# Mutating a minibinder against glutamyl-tRNA amidotransferase

The binder covered a mostly helical surface of glutamyl-tRNA amidotransferase from Candidatus Roizmanbacteria, where leucine, methionine and phenylalanine side chains lie among charged and polar ones. All structures and binding effects described here were predicted by computation, and none was measured.

The target sequence, possibly one domain of the protein: MIIQKLQDDLIASLKSHQQNRVDIVRLMIAEIKNARIAKMDDLTGDEEVAVLKKMNKKLKEALEMFEKAGRTDLVEHNRTQLAIVQEYMPTEMTDEDLEKAISALIEHNQETFSAQPKSIIGIAMKSLSLQAEPSRIMAALQKRM

The starting minibinder, of 91 residues: DEEEEEEEELEFLALLMFIVLSALEENGVPPDDRKKVPAVIVEKLDEGKSVDEVMEGLIEVIEELLGGSPDYDYLVRVLRRRAREYRRRRR

Here is the predicted structure of the unmutated complex.
């Protein structure tokens, strides 16, 4: 679970006096805890990833504003925050791994795919969208249709 | 030391900016209004204002966008707590 790694890394960051990292790690923990409270139940690992993806998007929006204002110093610090958040997010799937995952999904759902090939789109998006951009998933599926 | 202090100030302001943007988004504030947050930071820093003056500018923007909401009072308390923690670390 991402929350456990963040809690362990908070302690390590405090011991090593990395205050900037401490602050960002605390924010990630707070966002995950807030999401758990809103759900009124424990989060899945995928739900934790979704929280971090929202944080990443907000930081990118702010970065665009600082770039337009010509404040490269603020851009650099915003990118540092972004990099720390991204340490806890899954990496984007390679093309090879995506093709393997799509093939496995089709094989596992052969009856559905044979009867209604477009039905696999929803299954694939639900399964893979946290690890691959939806456009890449769609492109890989269209090759099989 | 002066370069290190400036770096710490910019890091702290980036942190405050993220906290405010997150709260505004959760309260349904549209993107065009949320852009006022980084804009006030740039404005105050270009004027040579202190971190405290930048934070007061942030609070003014938050009041404009969330005034009358319980979330405004909570957010201001969070920002002021973070500022106190920041000052203590610099002692």

Each trial mutated the best binder so far, called the baseline, and was compared with it.

Trial 1. Glu11→Ala/Leu15→His changed the binder's first helix, where Glu11 lay against target Asn20 and His77, and Leu15 against target Asp23 and Leu27. The predicted stability of the complex was essentially unchanged, and the baseline stayed. Alanine only grazed its neighbours, while histidine kept both of leucine's contacts, suggesting some tolerance at these positions.

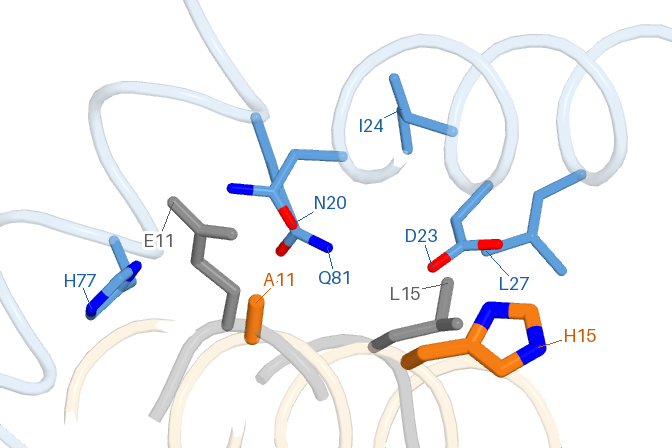
Glu11→Ala/Leu15→His near target Asn20, Asp23, Leu27 and His77, with old side chains gray, new ones orange and target residues blue. The close-ups each come from a single predicted structure, whose polar contacts are dashed; the text counts only contacts that most of the models share.

Trial 2. Ala14→Val enlarged a first-helix residue that scarcely reached target His77 and Gln81. The mutation was predicted to stabilize the complex and entered the baseline. Valine rested against target Asn78 and Gln81, and binder Glu11 gained a backbone hydrogen bond to that glutamine. The added methyl groups probably filled space that alanine had left empty.

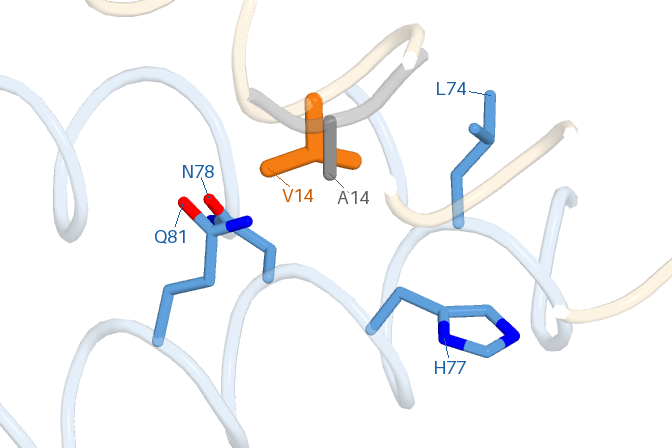
Ala14→Val beside target His77, Asn78 and Gln81.

Trial 3. Ile41→Phe replaced a second-helix residue in contact with target Leu74. Strong destabilization was predicted, and isoleucine stayed. The binder could no longer be placed reliably on the target, so there were no new contacts to inspect. The rigid ring may have been too large for the space.

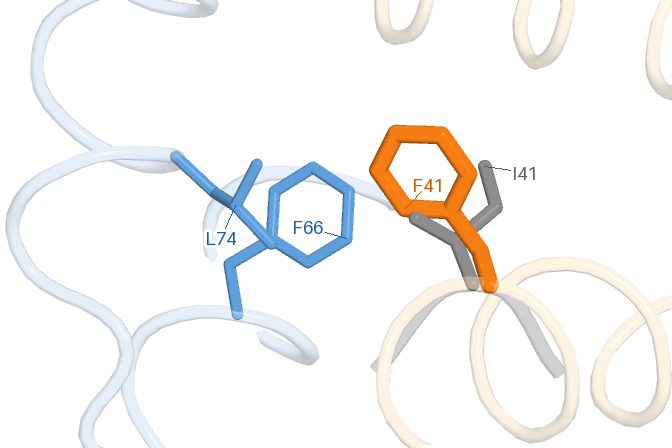
Ile41→Phe with target Phe66 and Leu74.

Trial 4. Phe18→His altered a first-helix ring surrounded by target Ile24, Leu27, Met55, Lys58 and Leu59. The complex was predicted to be about as stable as before, so the mutation was not kept. Histidine still touched target Leu27 and Leu59 and made a hydrogen bond to target Gln81, which perhaps offset the lost hydrophobic contact.

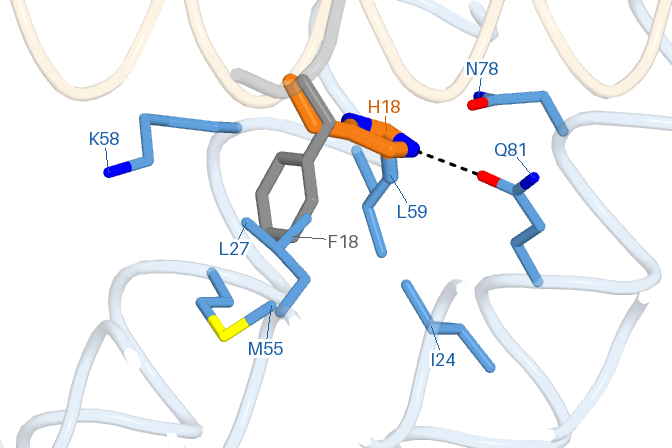
Phe18→His among target Leu27, Met55, Leu59 and Gln81.

Trial 5. In Glu6→Arg/Phe18→Tyr, the first-helix glutamate had no lasting target contact, and the phenylalanine occupied the largely hydrophobic patch just described. Together the mutations were predicted to stabilize the complex, and both were carried forward. Tyrosine preserved most of the ring's contacts and added a hydrogen bond to target Glu31, while binder Glu7 gained one to target His77. Because the new arginine sat near the similarly charged target Arg71, tyrosine seemed the likelier contributor, although the pair was not separated.

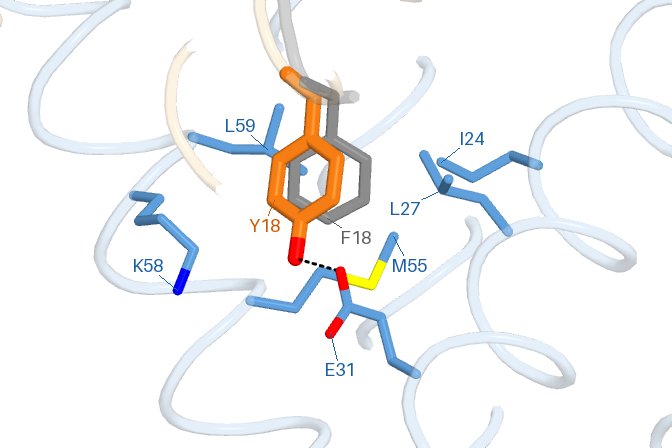
Phe18→Tyr among target Leu27, Glu31, Met55, Lys58 and Leu59.

Trial 6. Leu10→Tyr/Val42→Trp put aromatic rings on the first and second helices. Leu10 had touched target Asp73, Leu74 and His77, and Val42 target Phe66, Ala69 and Arg71. The pair was predicted to destabilize the complex greatly and was dropped. No dependable bound arrangement emerged. Tryptophan may have crowded a site suited to valine, but tyrosine could also have contributed.

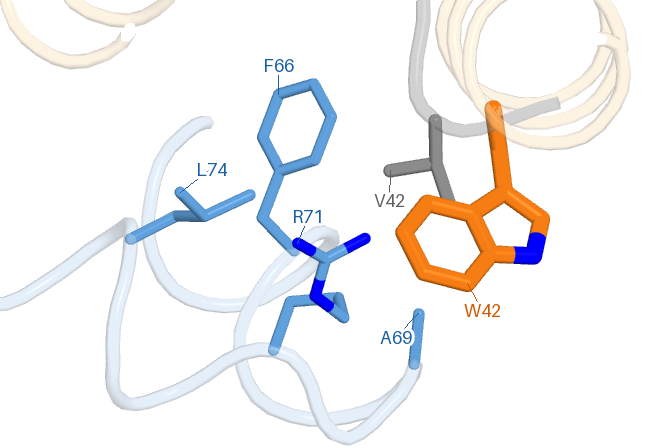
Val42→Trp beside target Phe66, Ala69 and Arg71.

Trial 7. Glu7→Arg/Glu11→Phe/Tyr18→Phe replaced first-helix residues that hydrogen-bonded to target His77, Asn20 and Glu31, respectively. The prediction was a destabilized complex, and the baseline held. Each new side chain still touched the old partner but lacked its hydrogen bond, and binder Ser22 also lost its bond to target Glu31. These losses plausibly outweighed Phe11's new contacts with target Ile24 and Gln81.

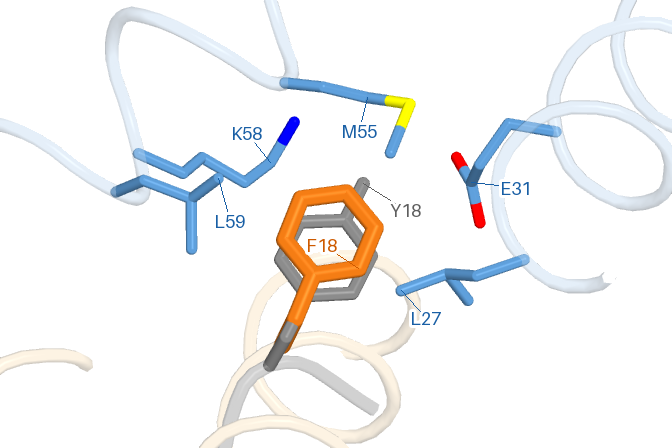
Tyr18→Phe with target Leu27, Glu31, Met55 and Lys58.

Trial 8. Leu10→Tyr/Glu11→Met changed the leucine lying on target Asp73, Leu74 and His77 and the glutamate bonded to target Asn20. Predicted to destabilize the complex, the pair was set aside. Tyrosine made hydrogen bonds to target Arg71 and Asp73, and methionine reached target Thr80 and Gln81. However, the bonds from binder positions 7, 11 and 18 to target His77, Asn20 and Glu31 disappeared. The new contacts apparently did not repay those they displaced.

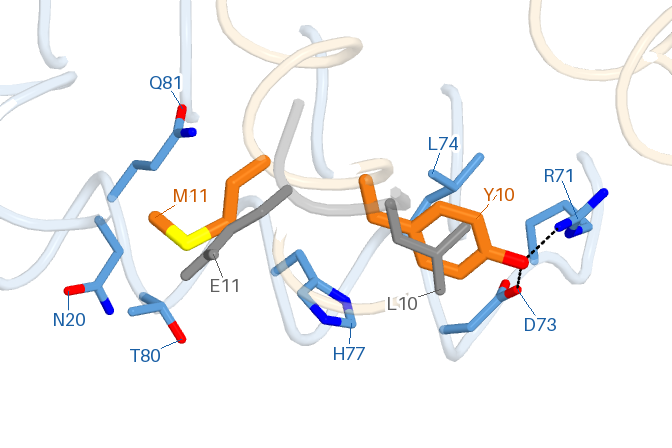
Leu10→Tyr/Glu11→Met near target Asn20, Arg71, Asp73, His77 and Gln81.

Trial 9. Leu21→Tyr/Leu45→Phe/Arg89→Tyr spanned the first, second and fourth helices. Leu21 had brushed target Lys58 and Ala62, Leu45 had rested on target Arg71 and Leu74, and Arg89 had touched target Gln19 and formed a salt bridge with target Asp23. A large predicted destabilization left the baseline in place. The rings at 21 and 45 hardly met the target, while Tyr89 kept only the glutamine contact. Losing both the salt bridge and Leu45's packing was a likely cause.

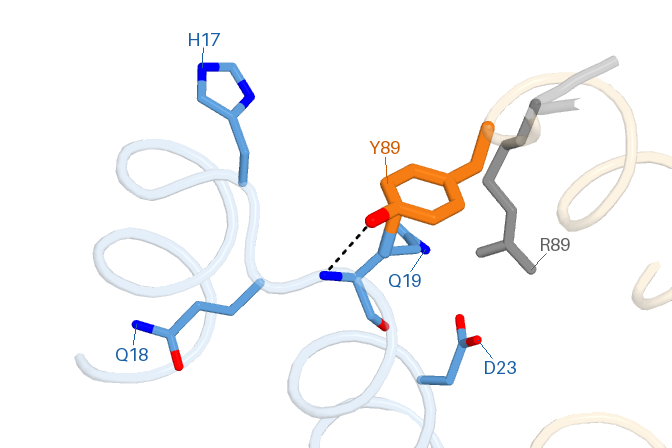
Arg89→Tyr beside target Gln19 and Asp23.

Trial 10. Glu7→His/Leu15→Lys/Met17→Gln ran along the first helix. Glu7 had bonded to target His77, Leu15 had covered target Asp23 and Leu27, and Met17 had lain on target Ala62 and Phe66. The set was predicted to destabilize the complex severely and was discarded. Histidine kept the hydrogen bond, lysine traded contact with target Leu27 for a salt bridge to the aspartate, and glutamine lost target Ala62. Reduced hydrophobic packing may have been responsible, though no single mutation could be blamed.

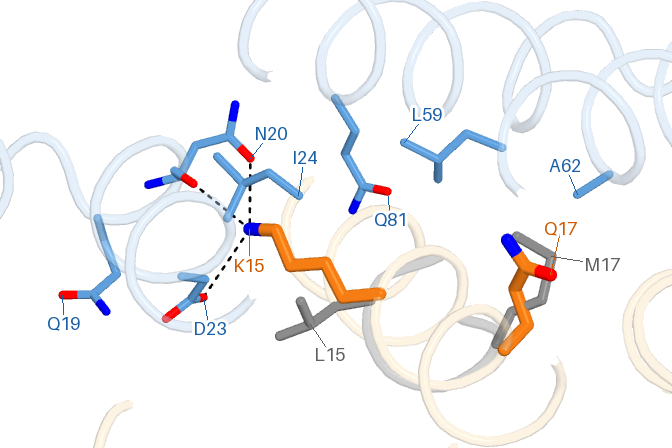
Leu15→Lys/Met17→Gln with target Asn20, Asp23, Leu59 and Ala62.

Trial 11. Ser22→Gly/Val42→Ile/Asp46→Glu changed a first-helix serine bonded to target Glu31, the valine beside target Phe66, and a second-helix aspartate salt-bridged to target Arg71. The modelled complex was sharply destabilized, so none was retained. Isoleucine preserved valine's contacts, but the hydrogen bond and salt bridge were gone, as was binder Ile41's contact with target Leu74. Those losses probably mattered, and flexible glycine may also have weakened its helix.

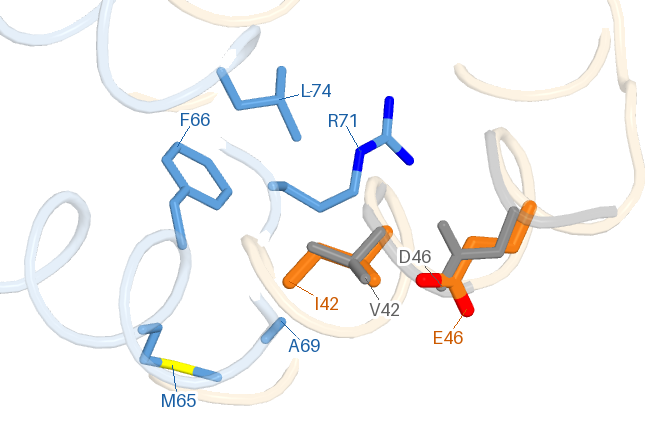
Val42→Ile/Asp46→Glu near target Phe66, Ala69 and Arg71.

Trial 12. Ala39→Leu/Leu45→Met/Asp46→Thr lay within the second helix. Ala39 had just reached target Met65, Leu45 had touched target Arg71 and Leu74, and Asp46 had paired with that arginine. These mutations were predicted to destabilize the complex strongly and were not adopted. The new leucine settled against target Met65, methionine kept the existing contacts, and threonine hydrogen-bonded to target Arg71. Exchanging a charged partner for a neutral one was the most visible cost, though not a proven cause.

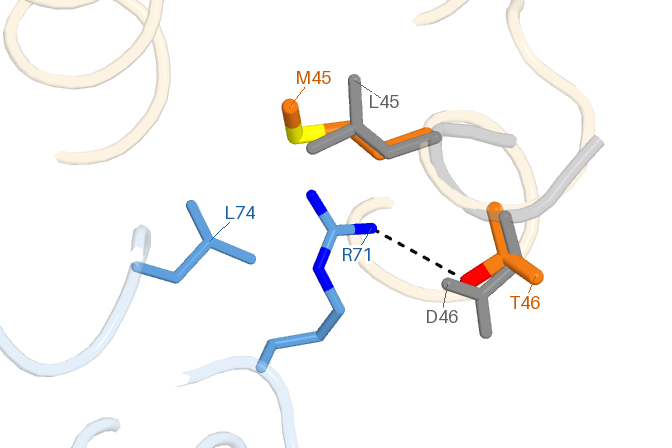
Leu45→Met/Asp46→Thr beside target Arg71 and Leu74.

Trial 13. Leu10→His/Arg89→Gln replaced the leucine against target Asp73, Leu74 and His77 and the arginine paired with target Asp23. Predicted destabilization was large, and the baseline remained. Histidine touched the same residues as leucine, but glutamine had no persistent target contact. Hydrogen bonds from binder Glu7 and Ser22 also vanished, along with Ile41's packing, suggesting a disturbance beyond the lost salt bridge.

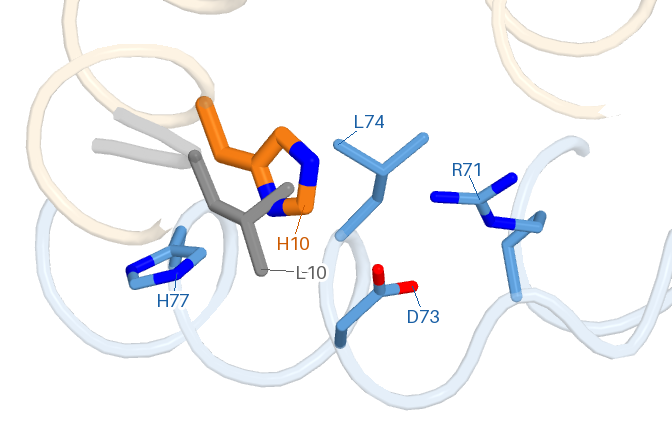
Leu10→His with target Asp73, Leu74 and His77.

Trial 14. Lys35→Arg/Ala39→Val altered second-helix residues by target Met65, which the lysine lay against and the alanine only skimmed. The pair was predicted to destabilize the complex and was left out. Arginine maintained the contact, valine made no lasting one, and binder Ile41 lost touch with target Leu74. These small differences did not clearly explain the result.

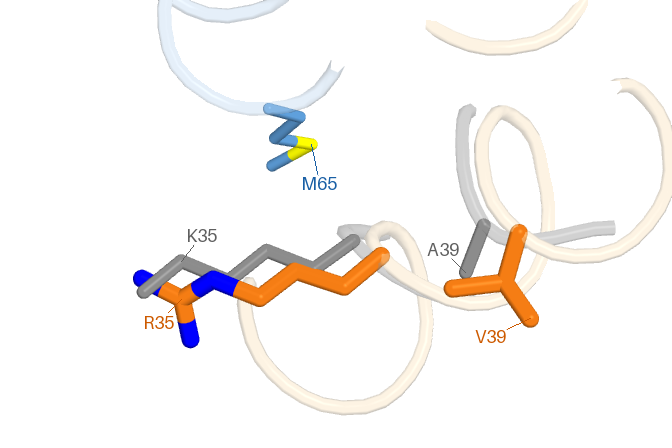
Lys35→Arg/Ala39→Val beside target Met65.

Trial 15. Asp46→Glu/Arg82→Phe lengthened the acid paired with target Arg71 and replaced a fourth-helix arginine that grazed target Leu27. The computed effect was destabilizing, so the baseline stood. Glutamate kept the salt bridge this time, phenylalanine found no steady partner, and binder Ile41 again lost target Leu74. With packing also gained elsewhere, the cause remained unclear.

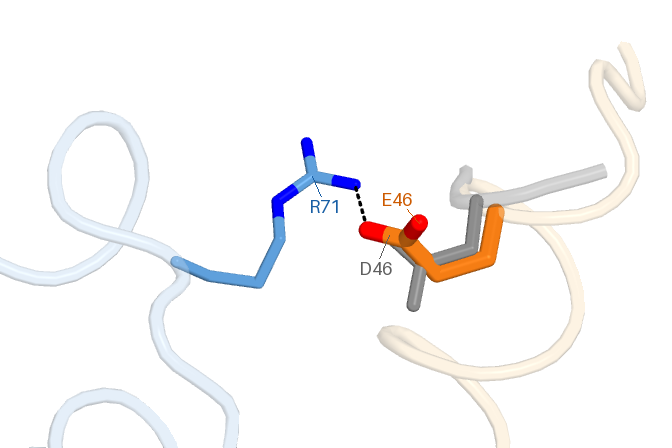
Asp46→Glu with target Arg71.

Trial 16. Glu7→Asp/Leu15→Arg/Glu25→Asp returned to the first helix. Glu7 had bonded to target His77 while lying near the negative target Glu76, Leu15 had touched target Asp23 and Leu27, and Glu25 had paired with target Lys58. The combination was predicted to stabilize the complex and became the baseline. Arginine kept leucine's contacts, unlike the earlier lysine, and added a salt bridge to target Asp23 and a hydrogen bond to target Asn20. Both aspartates retained their partners, Asp7 no longer sat close to target Glu76, and binder Arg34 gained a salt bridge to target Glu61. Better charge matching without loss of packing was the likely shared benefit.

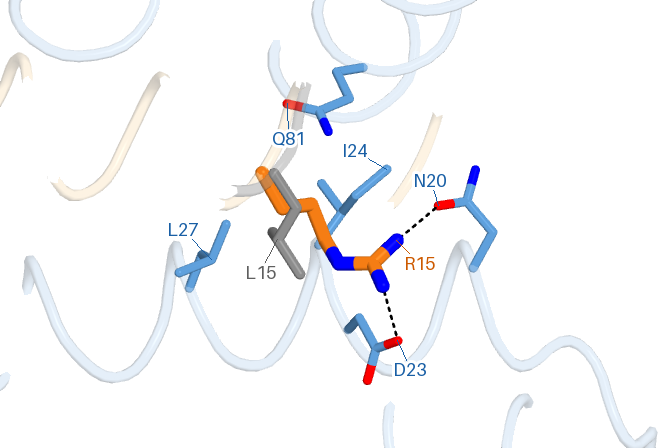
Leu15→Arg among target Asn20, Asp23 and Leu27.

The best design carried Glu6→Arg/Glu7→Asp/Ala14→Val/Leu15→Arg/Phe18→Tyr/Glu25→Asp, which together were predicted to stabilize the complex greatly relative to the start.

Its sequence: DEEEERDEELEFLVRLMYIVLSALDENGVPPDDRKKVPAVIVEKLDEGKSVDEVMEGLIEVIEELLGGSPDYDYLVRVLRRRAREYRRRRR

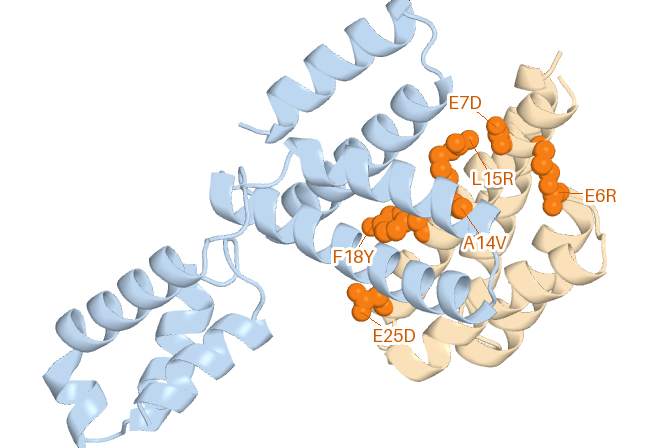
The whole final complex, with the target pale blue, the binder pale orange and side chains that differ from the start as orange spheres.

Against this target, the predictions favored a first helix that combined hydrophobic packing with polar bonds. Binder Val14, against target Asn78, was the only gain shown by a lone mutation. Favored combinations placed tyrosine at 18 to reach target Glu31, arginine at 15 to span target Asp23 and Leu27, and short acids at 7 and 25 facing target His77 and Lys58.

The predictions also favored keeping binder Leu10, Met17, Ile41, Val42 and Leu45 around target Phe66 and Leu74, along with binder Glu11, Ser22, Asp46 and Arg89 opposite target Asn20, Glu31, Arg71 and Asp23, respectively, although most of that evidence came from grouped mutations. They disfavored designs that put aromatic rings at binder positions 10, 41, 42 or 45, gave up the salt bridges at 46 or 89, or gained a new contact at the cost of several established ones.